# Redesigning a minibinder for a NifU family protein

The target is a NifU family protein from an Actinomycetes bacterium, possibly a single domain of it.

Target sequence: MDISDTAQTLVRQFDQMVKRDGGSLSLLGADGEVIRVGYKPGVDPTCDEGSCILPHLELQQLMAETLARRAKNVRVVVELVS

Starting binder sequence: SEELRRFAAELLVDNHAFFSEPGGRRARRAVRRNFGPEAEEFLRELIASGEATPEQRRAWELLAQ

The predicted pose of the binder on its target:
């Protein structure tokens, strides 16, 4: 499979990780050896503060570690989007 | 779906060290909120069948905390 299919699967799976909190992921692009992901954080209505929001760098770390098990020499960058 | 249950359980297994640290608290909460019942159900079924690996048992213990 090419990098585009890998990227789409990765984004679909992790979108489920943030979906219930009102967050979303989108695939911004996948070229060469870089997958770019847009992350719009949600707000958990049961939390008083934004402390329940999964930071984009922690999400990036999890996605990167997962990607490493699926493809060699490919990295992921997660960017905040509004 | 079965794919999402499997993904959630594998995520917890593959990243156990990160999820066990204080710095992983937000990620652990996100997993529990979004995948907890599905991952717990999948792991419980494996444990009941006697087929759970030690890594899978540790993942279940994280969800039980």
């Amino acid at each position: 499979m090419d990098i585009s299919d890998t990227a789409q699967t990765l984004v679909r799976q992790f979108d489920q990780m943030v979906k219930r909190d009102g967050g979303s992921l989108s695939l911004l692009g996948a070229d060469g050896e870089v997958i770019r992901v847009g992350y719009k954080p949600g707000v958990d209505p049961t939390c008083d503060e934004g402390s329940c929001i999964l930071p984009h760098l922690e999400l990036q770390q999890l996605m990167a570690e997962t990607l490493a098990r699926r493809a060699k020499n490919v990295r992921v960058v997660v960017e905040l989007v509004s | 779906s079965e794919e999402l249950r499997r993904f959630a359980a594998e995520l917890l297994v593959d990243n156990h060290a990160f999820f066990s640290e204080p710095g992983g608290r937000r990620a652990r909460r996100a997993v529990r909120r979004n995948f907890g019942p599905e991952a717990e159900e999948f792991l419980r079924e494996l444990i009941a069948s006697g087929e759970a690996t030690p890594e899978q048992r540790r993942a279940w213990e994280l969800l039980a905390q």

Every structure and every effect on binding here is computed, with outcomes judged from a model's assessment of the interface and nothing measured.

## Round 1: F7T

Is F7T predicted to leave binding unchanged?

Result: No, predicted binding goes down, and the starting design remains the incumbent. Phe7, in the binder's first helix, rests against target Gln13 and Phe14. With threonine there, the model cannot place the binder reliably. A short, polar side chain probably covers this patch poorly.

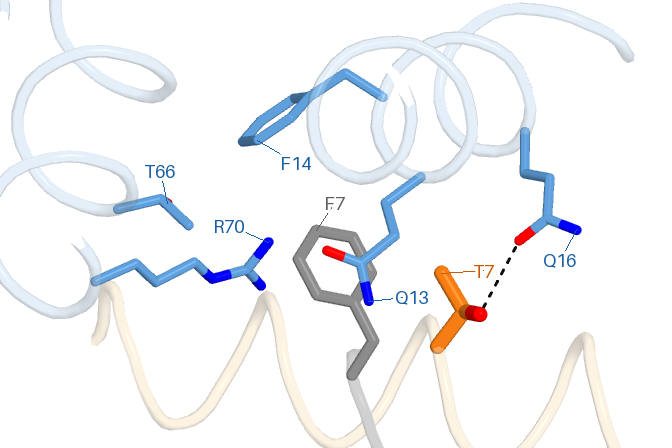
F7T near target Gln13 and Phe14, with the old side chain gray, the new one orange and target residues blue. In every panel, a dashed line is a polar contact in that particular model; the text follows the consensus of the predictions, so the two can differ.

## Round 2: F7G

Does F7G reduce the binder's predicted affinity for the target?

Result: Yes, predicted affinity falls sharply, so the change is dropped. Glycine removes the whole side chain that met target Gln13 and Phe14, and no dependable bound arrangement emerges. Lost packing and a more flexible first helix may both contribute.

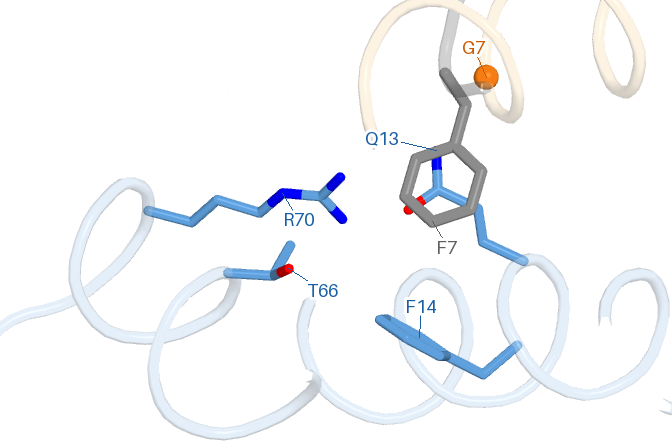
F7G beside target Gln13, Phe14, Thr66 and Arg70.

## Round 3: R26F

After R26F, is the binder expected to attach better than before?

Result: No, it is expected to attach about as before, and the incumbent stays. Arg26, in the binder's second helix, touches target Pro55 and forms a salt bridge with Glu58. Phenylalanine lies against both, along with target Ser51, Cys52 and Leu54, while binder Arg29 gains a salt bridge to target Asp44. These gains may offset the lost charge pair.

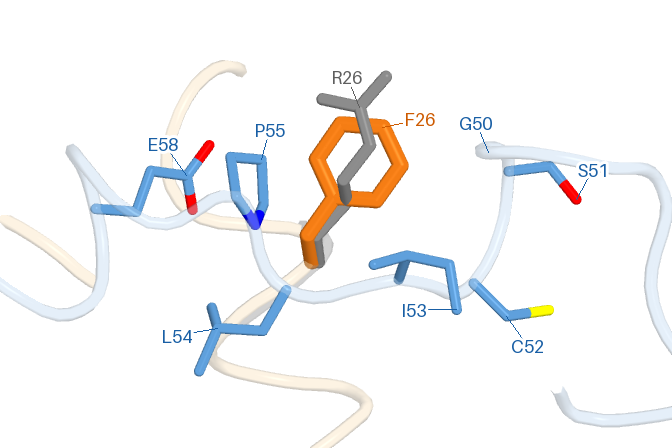
R26F with target Ser51, Cys52, Leu54, Pro55 and Glu58.

## Round 4: R33F

Does R33F leave modelled binding unchanged?

Result: Yes, modelled binding is about the same, and Arg33 is retained. This second-helix arginine pairs with target Asp21 and Asp44 and makes a backbone hydrogen bond to target Arg20, whose positive charge lies close to its own. Phenylalanine exchanges all this for contact with target Cys52, and several other contacts shift. Relief from repulsion may help balance the missing salt bridges.

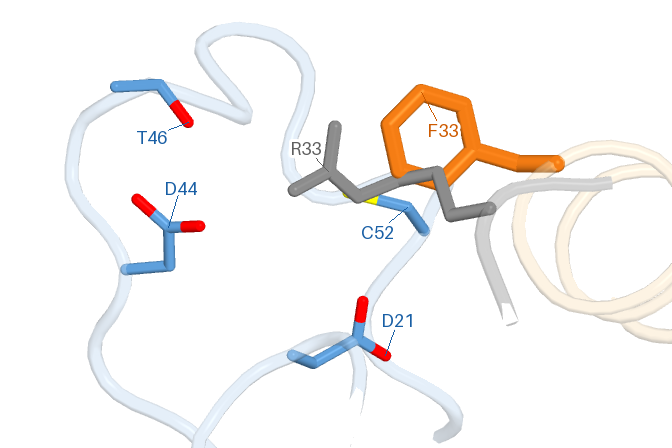
R33F among target Asp21, Asp44 and Cys52.

## Round 5: R29H

Does R29H lower the computed affinity?

Result: No, computed affinity seems steady, and the incumbent stands. Arg29, on the binder's second helix, leans on target Cys52, whereas histidine finds no lasting partner. Binder Ala30 and Val31 also lose touch with target Met17, and binder Asp14 loses its backbone hydrogen bond to target Arg69. These contacts appear dispensable.

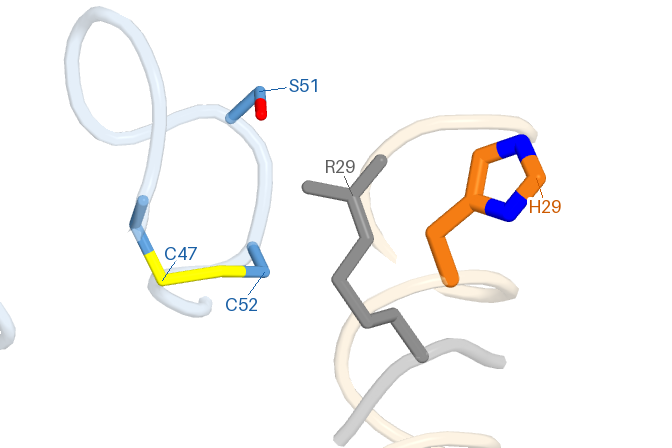
R29H near target Cys47, Ser51 and Cys52.

## Round 6: L11E

Does the model have the binder attaching better after L11E?

Result: No, it is predicted to attach less well, so Leu11 stays. This first-helix leucine sits against target Phe14 and Met17. With glutamate, the binder's placement becomes uncertain. The likely cost is taking a charged group out of water and pressing it against nonpolar side chains.

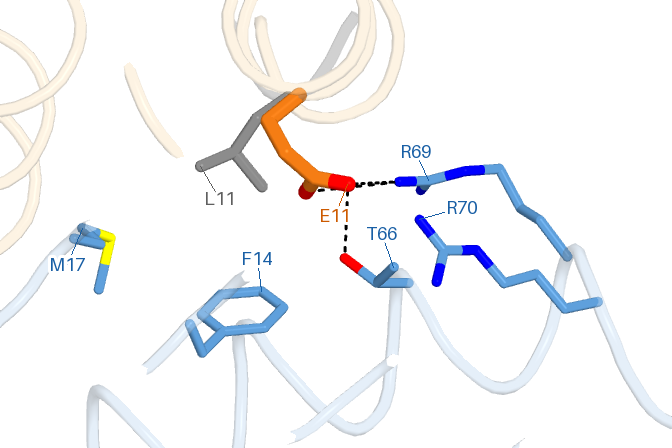
L11E with target Phe14, Met17, Thr66, Arg69 and Arg70.

## Round 7: D14W

Is binding predicted to stay unchanged with D14W?

Result: Yes, the prediction is roughly unchanged, and the change is not adopted. Asp14, in the binder's first helix, forms a salt bridge with target Arg69. Tryptophan gives that up but preserves the packing and backbone hydrogen bond to the same arginine. The salt bridge may be worth little, or a broad ring against arginine may compensate.

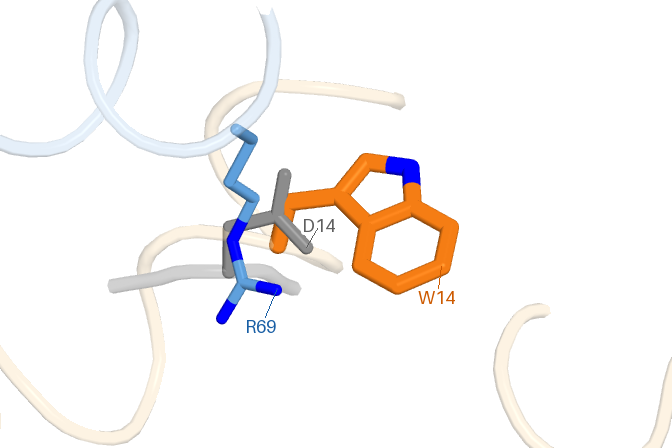
D14W beside target Arg69.

## Round 8: F7M

Does F7M reduce predicted affinity?

Result: Yes, predicted affinity decreases, and the binder keeps Phe7. Replacing the ring that meets target Gln13 and Phe14 again leaves no trustworthy model of the complex. Since methionine is sizeable and nonpolar, the results at this position together suggest that the flat aromatic shape matters too.

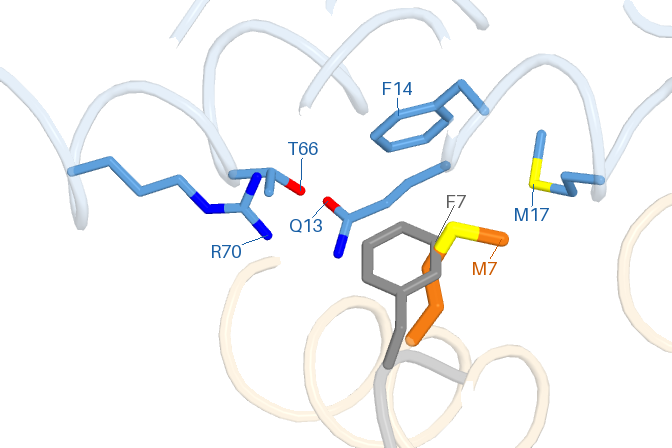
F7M near target Gln13, Phe14 and Met17.

## Round 9: F35Q

After F35Q, is attachment to the target expected to improve?

Result: No, the binder is expected to attach less well, and the incumbent holds. Phe35, in its second helix, contacts target Gln16 and Met17. The glutamine variant cannot be positioned with confidence. A polar amide is probably a poor partner for the greasy side chain of Met17.

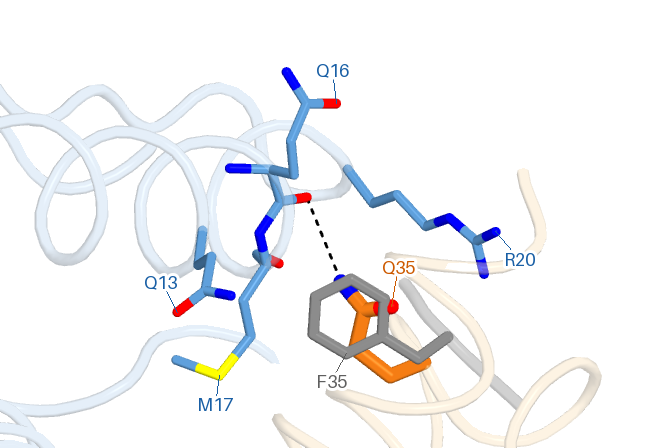
F35Q with target Gln16, Met17 and Arg20.

## Round 10: R29Q

Does R29Q leave computed binding unchanged?

Result: Yes, computed binding is much the same, so Arg29 remains. The binder's arginine rested on target Cys52, while glutamine only grazes target Ser51. As with histidine, giving up the Cys52 contact seems to cost little, which suggests a tolerant position.

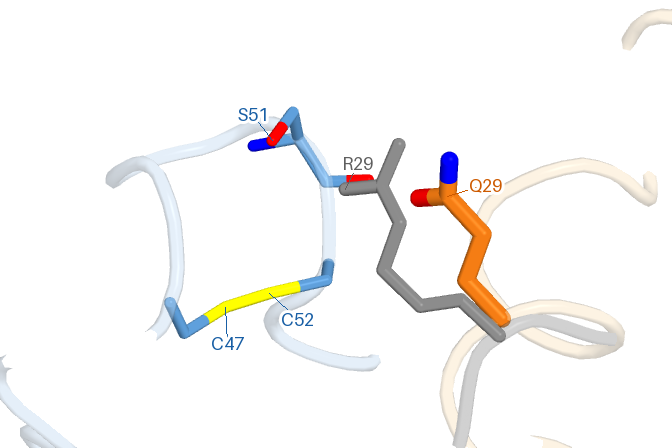
R29Q beside target Cys47, Ser51 and Cys52.

## Round 11: Q56D

Does Q56D reduce the binder's modelled affinity?

Result: No, modelled affinity increases greatly, and this design becomes the incumbent. Position 56 lies in the binder's third helix, where neither glutamine nor aspartate makes steady contact with the target.

Elsewhere, binder Asn15 gains packing against target Glu65, and binder Ala27 and Arg29 gain hydrogen bonds to target Glu58 and Ser51, respectively. Other contacts disappear, including the salt bridge from binder Glu3 to target Arg12. These shifts do not clearly explain so large a gain, though an indirect effect through the binder's fold or charge is possible.

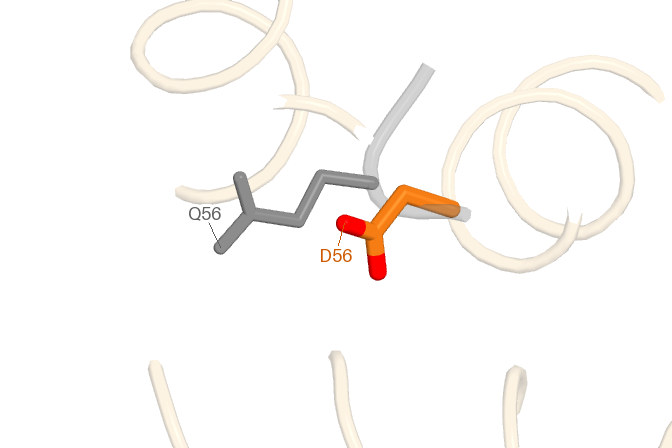
Q56D, with no target residue near enough to draw.

## Round 12: A17P

With A17P added to the new incumbent, is the binder predicted to attach better?

Result: No, it is predicted to attach far less well, and the change is discarded. Binder Ala17 has no persistent target contact, yet proline leaves the model without a reliable complex. Proline lacks the backbone amide hydrogen that a helix needs, so it probably distorts the first helix amid its binding residues.

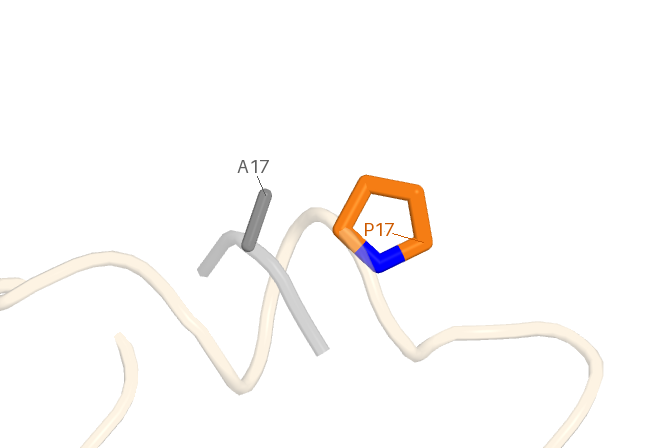
A17P, with no target residue within drawing range.

## Round 13: F19L

Does F19L leave predicted binding unchanged?

Result: No, predicted binding goes up, and the incumbent now carries F19L/Q56D. At this first-helix position, both side chains contact target Leu62. With leucine, binder Asn15 gains hydrogen bonds to target Thr66 and the backbone of Leu62. The smaller side chain may let the helix settle more closely while preserving nonpolar contact.

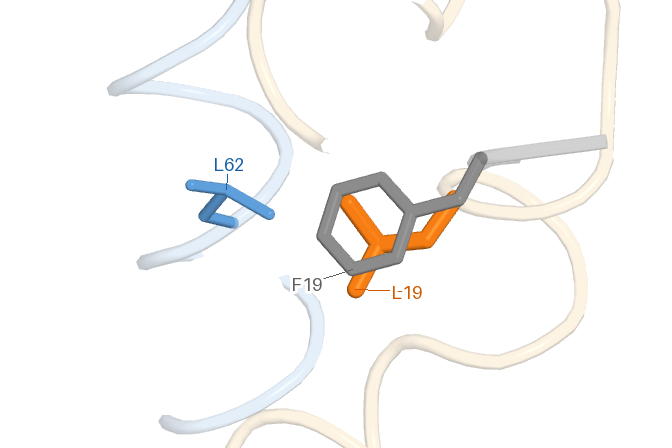
F19L beside target Leu62.

## Round 14: N34Y

Is N34Y expected to reduce affinity?

Result: Yes, expected affinity drops steeply, so Asn34 stays. From the binder's second helix, it hydrogen-bonds to target Asp21 and the backbone of Met17, and meets target Arg20 through packing and a backbone hydrogen bond. Tyrosine preserves the Arg20 and Asp21 interactions and adds packing against Asp21, but loses the bond to Met17. The site seems to suit a compact amide that can reach the target's backbone.

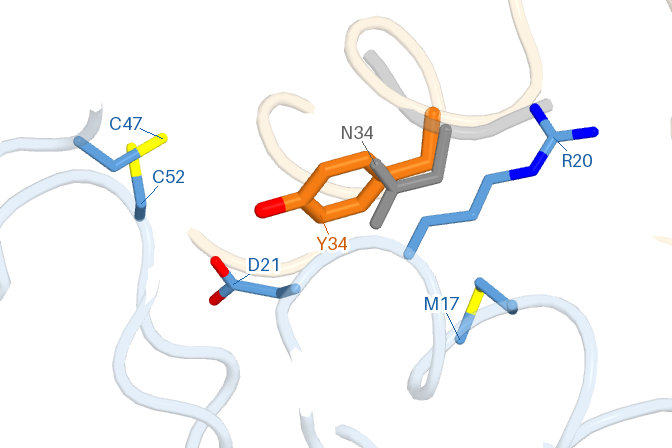
N34Y among target Met17, Arg20 and Asp21.

## Round 15: L4Y

After L4Y, does the modelled binder attach better than before?

Result: No, modelled attachment is much weaker, and the incumbent is kept. Leu4, early in the binder's first helix, touches target Gln16. Tyrosine also reaches target Arg20, but binder Phe35 loses contact with both residues, and binder Asn34 loses its bond to the backbone of target Met17. The larger ring may crowd the second helix out of position.

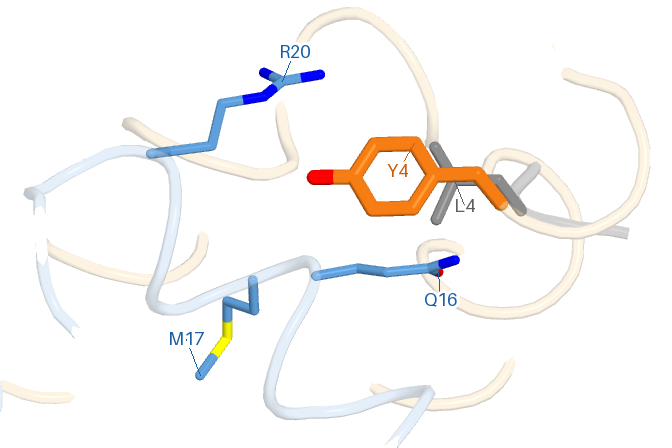
L4Y near target Gln16, Met17 and Arg20.

## Round 16: A27L

Is computed binding unchanged by A27L?

Result: No, computed binding goes down substantially, and Ala27 is retained. This second-helix alanine lies against target Glu58 and makes a backbone hydrogen bond to it. Leucine keeps only the packing. Binder Asn15 and Asn34 also lose their bonds to the target's backbone, and binder Arg26 leaves target Pro55. Such scattered losses suggest that the extra bulk wedges the surfaces apart.

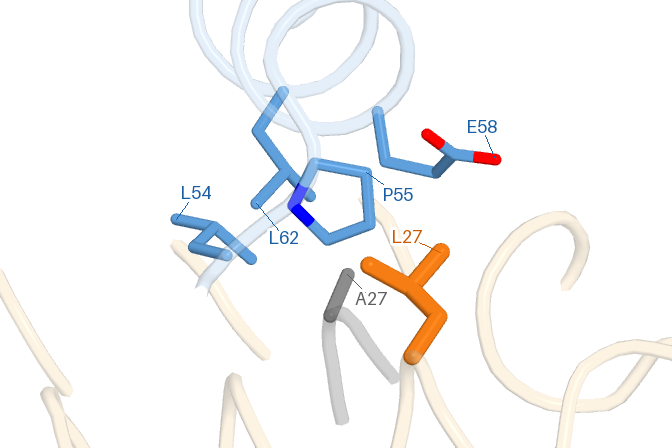
A27L with target Leu54, Pro55, Glu58 and Leu62.

## Round 17: F35L

Does F35L reduce the predicted affinity for the target?

Result: No, predicted affinity increases, and F35L joins the incumbent. Binder Phe35 touched target Gln16, Met17 and Arg20, whereas leucine contacts only Met17, so the contacts alone do not explain the gain. Taken with F35Q, tried on an earlier incumbent, this suggests that the position needs nonpolar character and that leucine fits more comfortably than a ring.

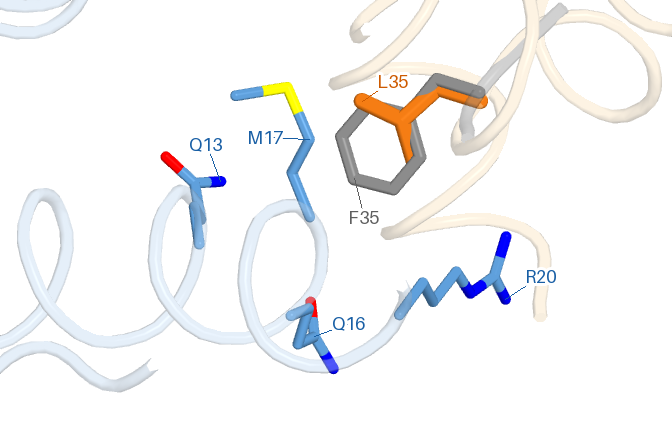
F35L beside target Gln16, Met17 and Arg20.

## Round 18: P37S

Is the binder expected to attach better after P37S?

Result: No, it is expected to attach about as before, so the incumbent stands. Neither proline nor serine at this second-helix position holds a contact with the target. Binder Ala27 loses its packing against target Glu58, apparently at little cost.

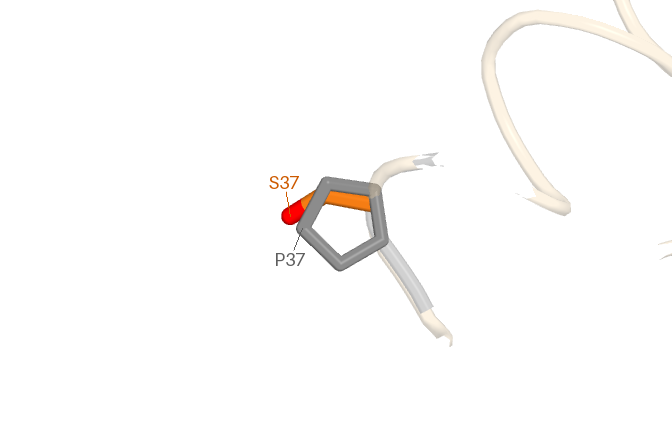
P37S, with no target residue close enough to show.

## The best design

The best design carries F19L/F35L/Q56D. Its predicted binding is far better than that of the starting design, and its interface is modelled with confidence.

Final sequence: SEELRRFAAELLVDNHAFLSEPGGRRARRAVRRNLGPEAEEFLRELIASGEATPEDRRAWELLAQ

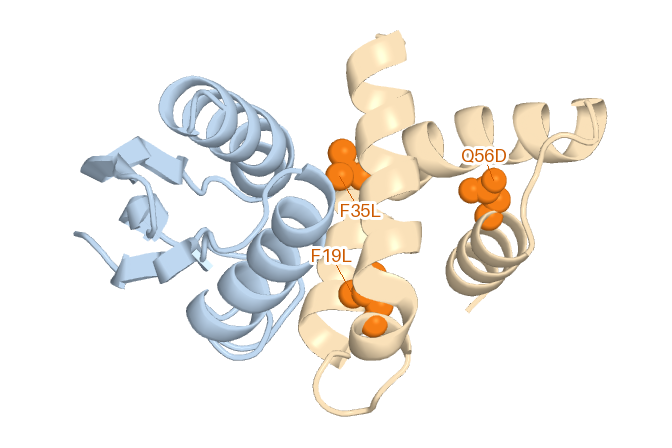
The final complex, with the target pale blue, the binder pale orange and the side chains changed by F19L/F35L/Q56D as orange spheres.

## What this target wants from a binder

The predictions favor nonpolar side chains against target Phe14, Met17 and Leu62. On the binder, that means an aromatic ring at position 7 and leucine at 11, 19 and 35. Size has to suit the site, since leucine outperforms phenylalanine at both 19 and 35.

They also favor compact residues where close hydrogen bonds form: binder Ala27 against target Glu58, and binder Asn34 against target Met17, Arg20 and Asp21. Binder Asn15 appears to help at target Leu62 and Thr66, although it is never itself changed. Aspartate at binder position 56 is strongly favored over glutamine, for reasons that remain unclear. Binder positions 14, 26, 29, 33 and 37 tolerate the individual changes tried, even those that remove salt bridges.

The predictions argue against losing the ring at binder position 7, placing an acid at 11 or a polar amide at 35, adding bulk at 4, 27 or 34, and interrupting the first helix with proline at 17.